# Recognizing two acidic loops on a DjlA-type protein

A surface that mixes carboxylates with exposed hydrophobic side chains poses a dilemma: a binder must cover the greasy groups without stripping the charges of water and leaving them unpartnered. The target here, a co-chaperone DjlA N-terminal domain-containing protein from a Marinimicrobia bacterium, presented such a surface on two aspartate-bearing loops and their neighboring helices.

The target sequence: MNTDYNIENSKERTPMESLILLLVILGLSDRQLVFEEQTKIQAIVTNHFPEHSEQRYQELLQSTISTIKNLDFNSQTELLKTVSAELKTYYSGKETLPIIFSELKELLEADGIVYSFEAQLLEMINEIWN

The starting 92-residue minibinder: QNFIAGFVFIPVKDENGEILPNVAPEEPDEEDLKLWKERVKIYKDVLEKYEKGEIEEGKYTEEQIANMRKRLLYHEAAIKYAEEELAKQKAQ

This is the structural model for those sequences.
Amino acid sequence: MNTDYNIENSKERTPMESLILLLVILGLSDRQLVFEEQTKIQAIVTNHFPEHSEQRYQELLQSTISTIKNLDFNSQTELLKTVSAELKTYYSGKETLPIIFSELKELLEADGIVYSFEAQLLEMINEIWN
Amino acid sequence: QNFIAGFVFIPVKDENGEILPNVAPEEPDEEDLKLWKERVKIYKDVLEKYEKGEIEEGKYTEEQIANMRKRLLYHEAAIKYAEEELAKQKAQ
């Protein structure tokens, strides 16, 4: 018997984990996570989850980078769509998503240049949240 | 800090000699190198025009220009690392 045990890839993530995944996919879009991006990502996460421990944050950041490192563009895009939908569910009925979207734009616009591929990712997120 | 699995920290010195950590792939490929070279060209073009006063006033904030200068340094360091790693792979 082929027991293709459908092990759920989507273990229930906390909203902090979903947010970190989203931010790191965007920050690694050019295959680098520069210090200013690392600082901005942590500031965003702290803004929404101010009681997290530094150790937990670093564990999640490292795990997230490791998860994303070998995903091709299509797989990263599908993961981005998945975690965007998770955040929509978590923040249903709240004013949080427009704040996060503004923070995503700040992350990508830090040097004043938003590449067309990054703009496409932002538009995908916008379509999921609106 | 130790390497994150599949990524390395590439130290970059700013104009003050401070080390700025950057996370980049441990084994960059030719597509990574191509991407980074294209971005260096973009940053150099914008910064050169900015120095000559050829950029529309107000298009970029001073902070954005400073960030472009840092991004240029990060990408140049990543290119150097990638060229060295790709050369090692071809020599094996």

All structures were computed, and every effect on binding was a computational prediction, not an experimental measurement. Each mutant carried one or more swaps in the template, the best design up to that point.

## 1. L35→F and R71→Y

In the binder's first helix, L35 lay against target D30. In the second, R71 touched target V34 and formed salt bridges with E37 and D111. The mutant scored above the starting design and became the template.

Binder F35 spread over target D30, R31 and Y115, while Y71 covered target V34, E36 and D111. Binder R39 took over the salt bridge to D111. The rings probably added buried surface while that aspartate kept a partner, though neither swap was tested alone.

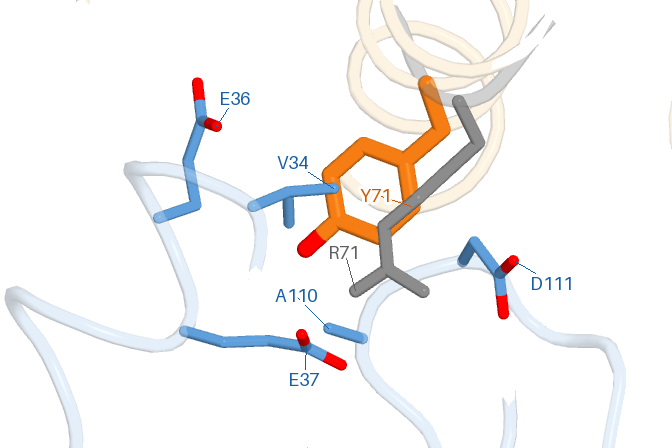
R71→Y, with the old side chain gray, the new one orange, and target V34, E36, E37 and D111 blue. The close-ups each come from a single predicted structure, whose polar contacts are dashed; the description keeps to bonds found in a majority of the models.

## 2. V23→W, Y60→D and Y71→F

V23, on the binder's second strand, paired its backbone with target L33. The loop residue Y60 rested on target G112 and I113, and Y71 on target V34, E36 and D111. The calculation strongly disfavored this combination.

W23 reached target Q38 and F71 kept the ring's contacts, but D60 made no lasting contact. Putting a carboxylate near an acidic loop may have hurt, as may the bulk at position 23.

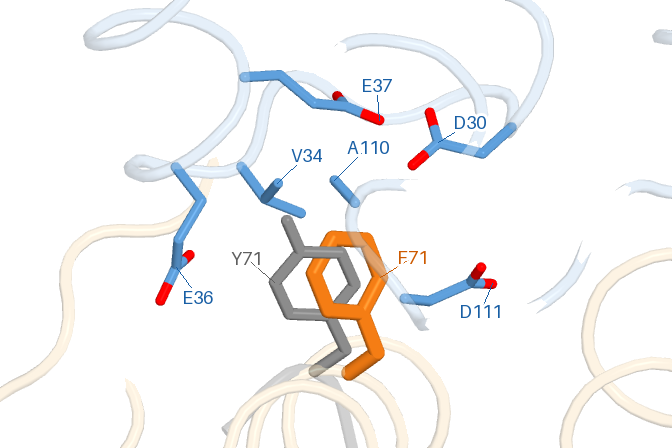
Y71→F beside target V34, E36, A110 and D111.

## 3. V23→L and H75→Y

V23 held target L33 through its backbone, and H75, in the second helix, hydrogen-bonded to target Q32. The mutant scored about level with the template, which was retained.

L23 added packing against target L33 and Q38, and Y75 bonded to target D30, while binder R39 lost its bond to the target I113 backbone. Gains and losses may have cancelled.

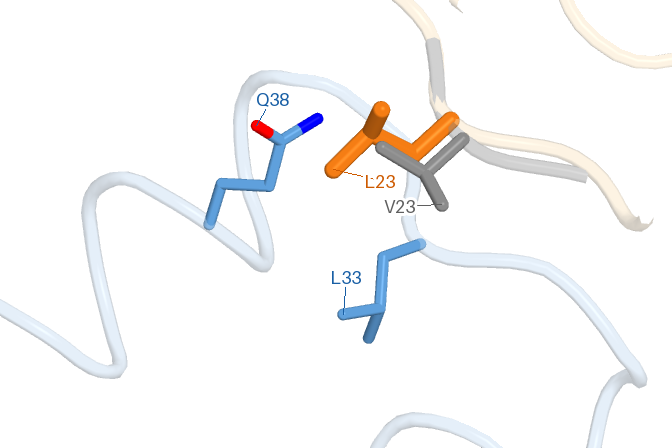
V23→L beside target L33 and Q38.

## 4. Q64→K

Q64, in the second helix, hydrogen-bonded to the backbone of target E109 and lay against D111 and G112. This single swap gave a much poorer predicted binder.

K64 touched only target G112. Despite the nearby acids, lysine formed no salt bridge, which suggested that a well-placed amide was worth more here than a complementary charge.

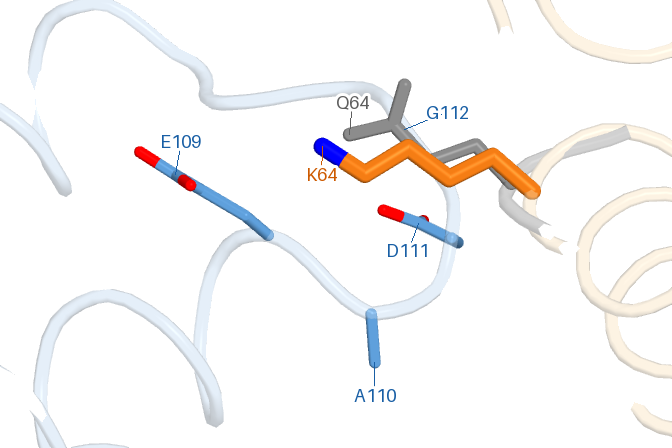
Q64→K beside target E109, A110, D111 and G112.

## 5. F7→Y, V23→L and W36→Q

F7, on the first strand, sat against target L28, I65 and K69, and V23 paired with target L33. W36, in the first helix, lay on target R31 and bonded to the D30 backbone. The mutant scored below the template.

Y7 kept the same neighbors and L23 added packing, but Q36 only grazed target R31 and Q32. Loss of the indole, both a broad surface and a hydrogen-bond donor, was the likeliest cost.

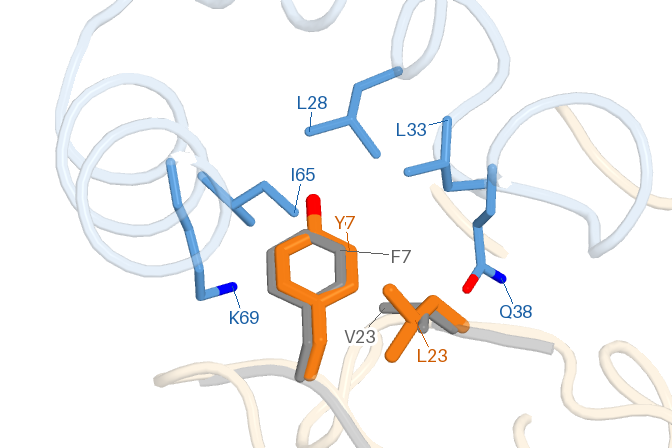
F7→Y and V23→L among target L28, L33, Q38, I65 and K69.

## 6. F3→R, L20→A and H75→W

The loop residue F3 made a backbone hydrogen bond with target Q62, L20 on the second strand touched target F35, and H75 bonded to target Q32. The result was disfavored by the calculation.

R3 had no stable contact, A20 scarcely reached target F35, and W75 lay on target D30 and V34 without the bond to Q32. Each swap gave something up, so none could be singled out.

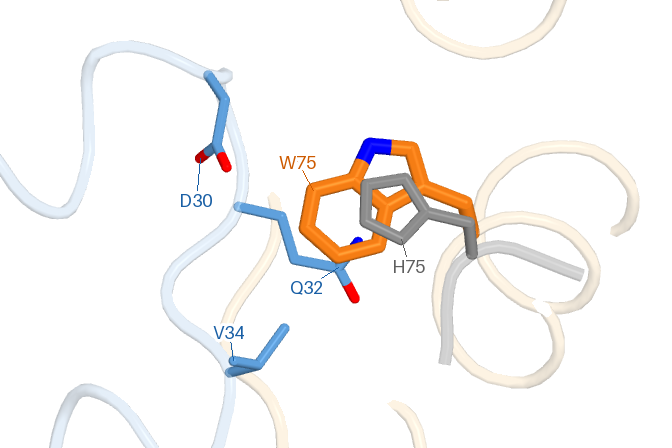
H75→W beside target D30, Q32 and V34.

## 7. F7→Y, F9→Y and V23→L

F7 contacted target L28, I65 and K69, its strand neighbor F9 had no persistent partner, and V23 paired with target L33. This mutant was a better predicted binder, and all three swaps were carried forward.

Y7 preserved its contacts, Y9 brushed target Q38, and L23 added side-chain packing on target L33. Mutant 5 shared two of these swaps, which cast further suspicion on its W36→Q, although Y9 might also have made the difference.

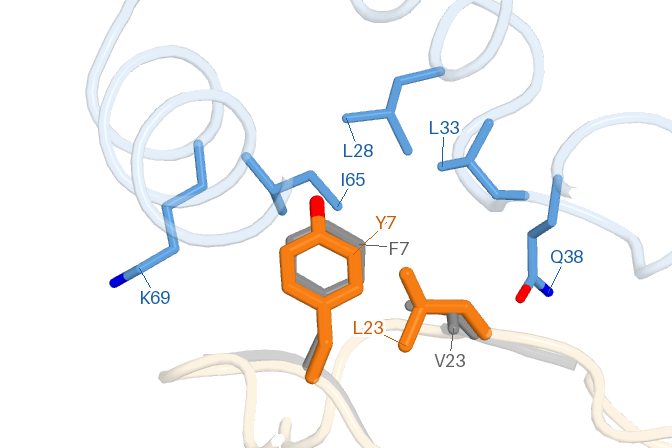
F7→Y and V23→L with target L28, L33, Q38, I65 and K69.

## 8. L23→F, W36→L and Y43→V

L23 lay on target L33, and W36 engaged target D30, R31 and Q32. Y43, in the first helix, bonded to target D111 and touched I113. The mutant scored far below the template.

The F23 side chain met target Q38 instead of L33, L36 touched only target Q32, and V43 only target I113. Two hydrogen-bonding side chains had gone along with the leucine's fit, and all three losses plausibly mattered.

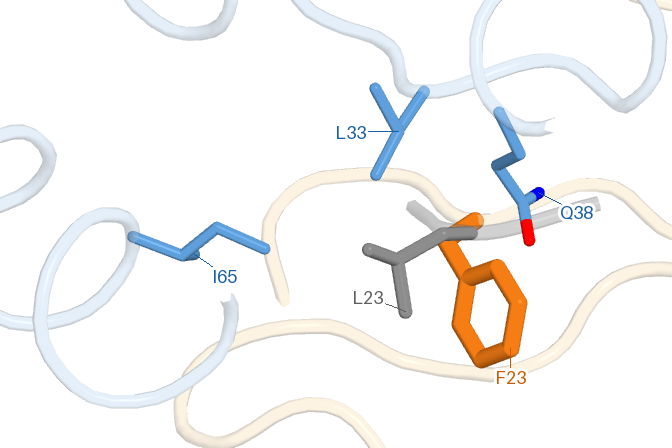
L23→F beside target L33, Q38 and I65.

## 9. L23→N and M68→R

L23 held target L33 by both backbone and side chain, while M68, in the second helix, lay across target D111 and I113. The pair was heavily disfavored by the calculation.

R68 bonded to the target D111 backbone, but N23 lost both links to L33, and binder Y7 left target L28 and K69. Loosening of the binder's strands seemed to outweigh the new polar contacts.

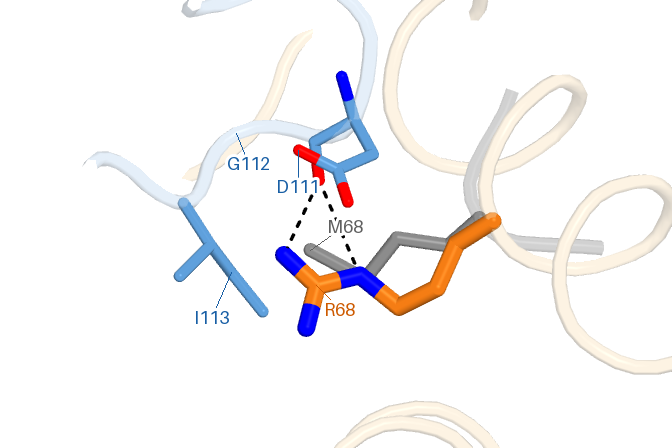
M68→R beside target D111, G112 and I113.

## 10. Y74→H

Y74, in the second helix, rested on target V34 and E36 and hydrogen-bonded to the latter. The calculation favored the swap, and it entered the template.

H74 kept the bond and the V34 contact and also touched target F35. Binder Y71 gained contact with target E37, although K70 lost its salt bridge to target E36. The smaller ring may have let the helix settle more snugly.

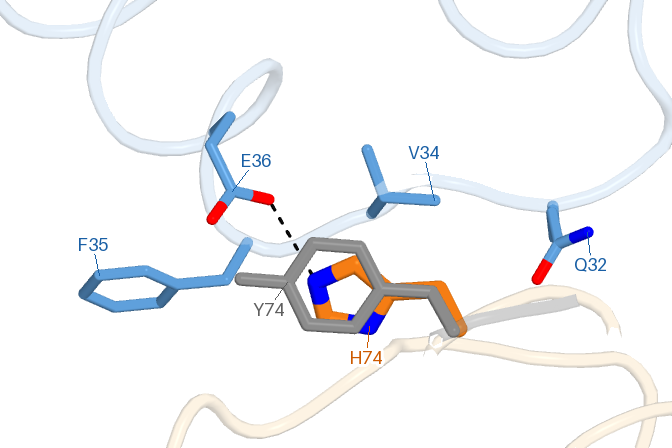
Y74→H beside target V34, F35 and E36.

## 11. L20→F, L23→F and K70→R

L20 touched target F35, L23 target L33, and K70, in the second helix, target E36. Together the swaps made a far poorer predicted binder.

F20 kept its partner and R70 formed a salt bridge with E36, but F23 again traded packing on target L33 for Q38. That shift was the leading suspect, and the new ion pair did not rescue the mutant.

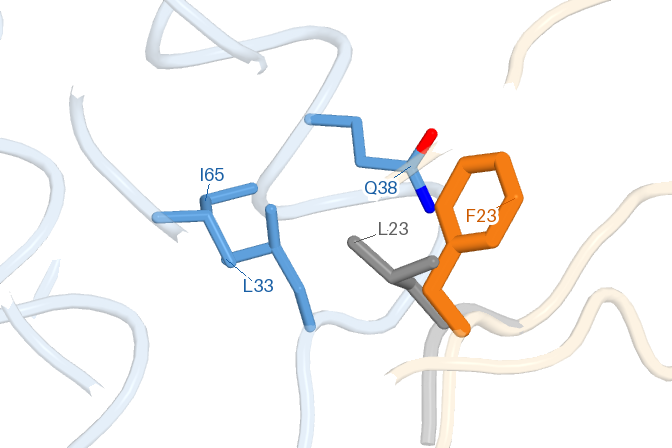
L23→F with target L33, Q38 and I65.

## 12. L23→F

Here L23, nestled against target L33, was changed alone. The mutant scored far below the template.

F23 preserved the backbone pairing, but its ring lay on target Q38. Binder P21 lost its bond to Q38, and I4 its contact with target Q62. The ring was probably too bulky for this spot, and could by itself have accounted for much of the decline in mutants 8 and 11.

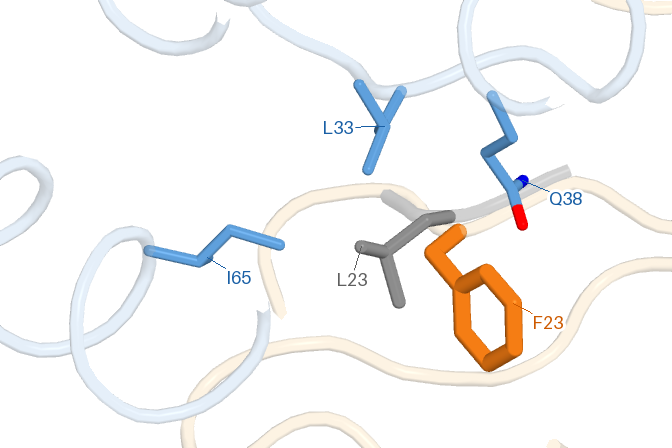
L23→F near target L33, Q38 and I65.

## 13. M68→F

In this template, M68 touched only target I113. Its replacement was disfavored by the calculation.

F68 covered target D111, G112 and I113, but binder Q64 and R39 lost their bonds to the target backbone at E109 and I113. R39 found other partners, including salt bridges to target D30 and E118. A rigid ring apparently disturbed a network that flexible methionine had accommodated.

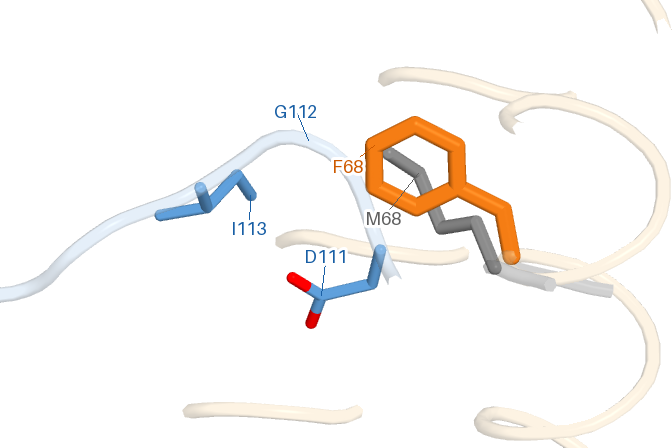
M68→F beside target D111, G112 and I113.

## 14. I4→V, P25→I and D32→M

The loop residue I4 lay on target Q62 and I65. P25, on the second strand, grazed target R31, with which D32 of the first helix formed a salt bridge. The mutant was a poorer predicted binder.

V4 no longer reached Q62. I25 gained a backbone bond to R31, and both I25 and M32 leaned on that arginine. These gains seemingly failed to repay the lost charge pairing and the shortened side chain, though the effects were not separated.

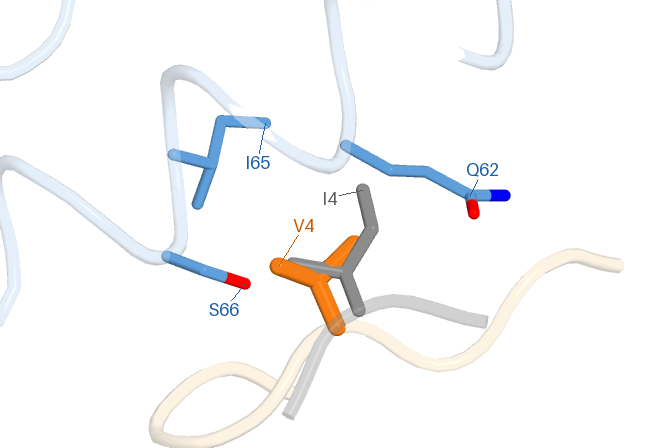
I4→V beside target Q62, I65 and S66.

## 15. I4→L, Y43→F and Y71→W

I4 spanned target Q62 and I65, Y43 bonded to target D111, and Y71 covered target V34, E36, E37 and D111. The calculation disfavored this mutant by a wide margin.

L4 lost I65, while W71 kept its neighbors and added a bond to target D30. F43 still covered D111 but had no hydroxyl to offer it. Shielding a carboxylate while removing a donor was a plausible penalty, although the other swaps may have shared in the decline.

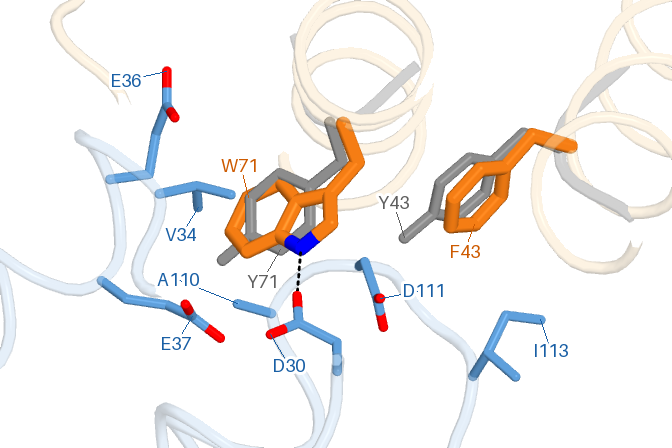
Y71→W and Y43→F among target D30, V34, E36, E37, D111 and I113.

## 16. F3→W and L23→V

F3 made a backbone bond with target Q62, and L23 lay against target L33. The mutant scored below the template.

W3 found no lasting partner, and V23 kept the backbone pairing without the side-chain contact. Valine was probably too short, but the loss at position 3 could also explain the result.

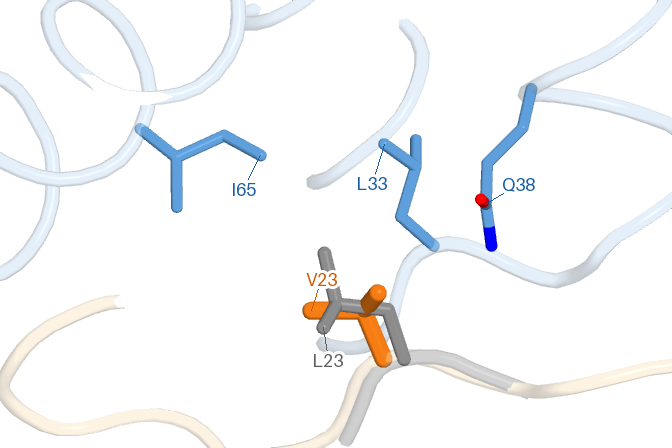
L23→V beside target L33, Q38 and I65.

## What the site asked of a binder

Mutant 10 was the best design and scored far above the start. It carried F7→Y, F9→Y, V23→L, L35→F, R71→Y and Y74→H.

Its sequence: QNFIAGYVYIPVKDENGEILPNLAPEEPDEEDLKFWKERVKIYKDVLEKYEKGEIEEGKYTEEQIANMRKYLLHHEAAIKYAEEELAKQKAQ

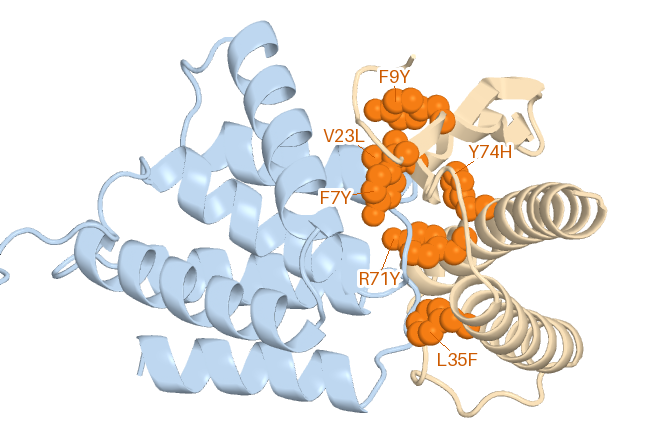
The final complex, with the target pale blue, the binder pale orange, and side chains that differ from the start as orange spheres.

Along the target segment from D30 to E36, the predictions favored backbone pairing backed by a medium aliphatic side chain, leucine, at binder position 23. Around it they favored a design with rings at 35, 36 and 71, histidine at 74, and a carboxylate at 32 facing target R31. Binder I4 and an aromatic residue at 7 covered the patch around target I65.

At the target's D111 loop, the favored designs kept precisely placed hydrogen-bond donors, binder R39, Y43 and Q64, with flexible M68 against target I113.

The clearest things to avoid, each disfavored as a single swap, were phenylalanine at 23 or 68 and lysine at 64. Combined swaps also cautioned against asparagine at 23, an acid at 60, and loss of the W36 indole or Y43 hydroxyl. Overall, the predictions favored extra packing when the target's polar groups kept suitable partners, and did not reward bulk or positive charge for their own sake.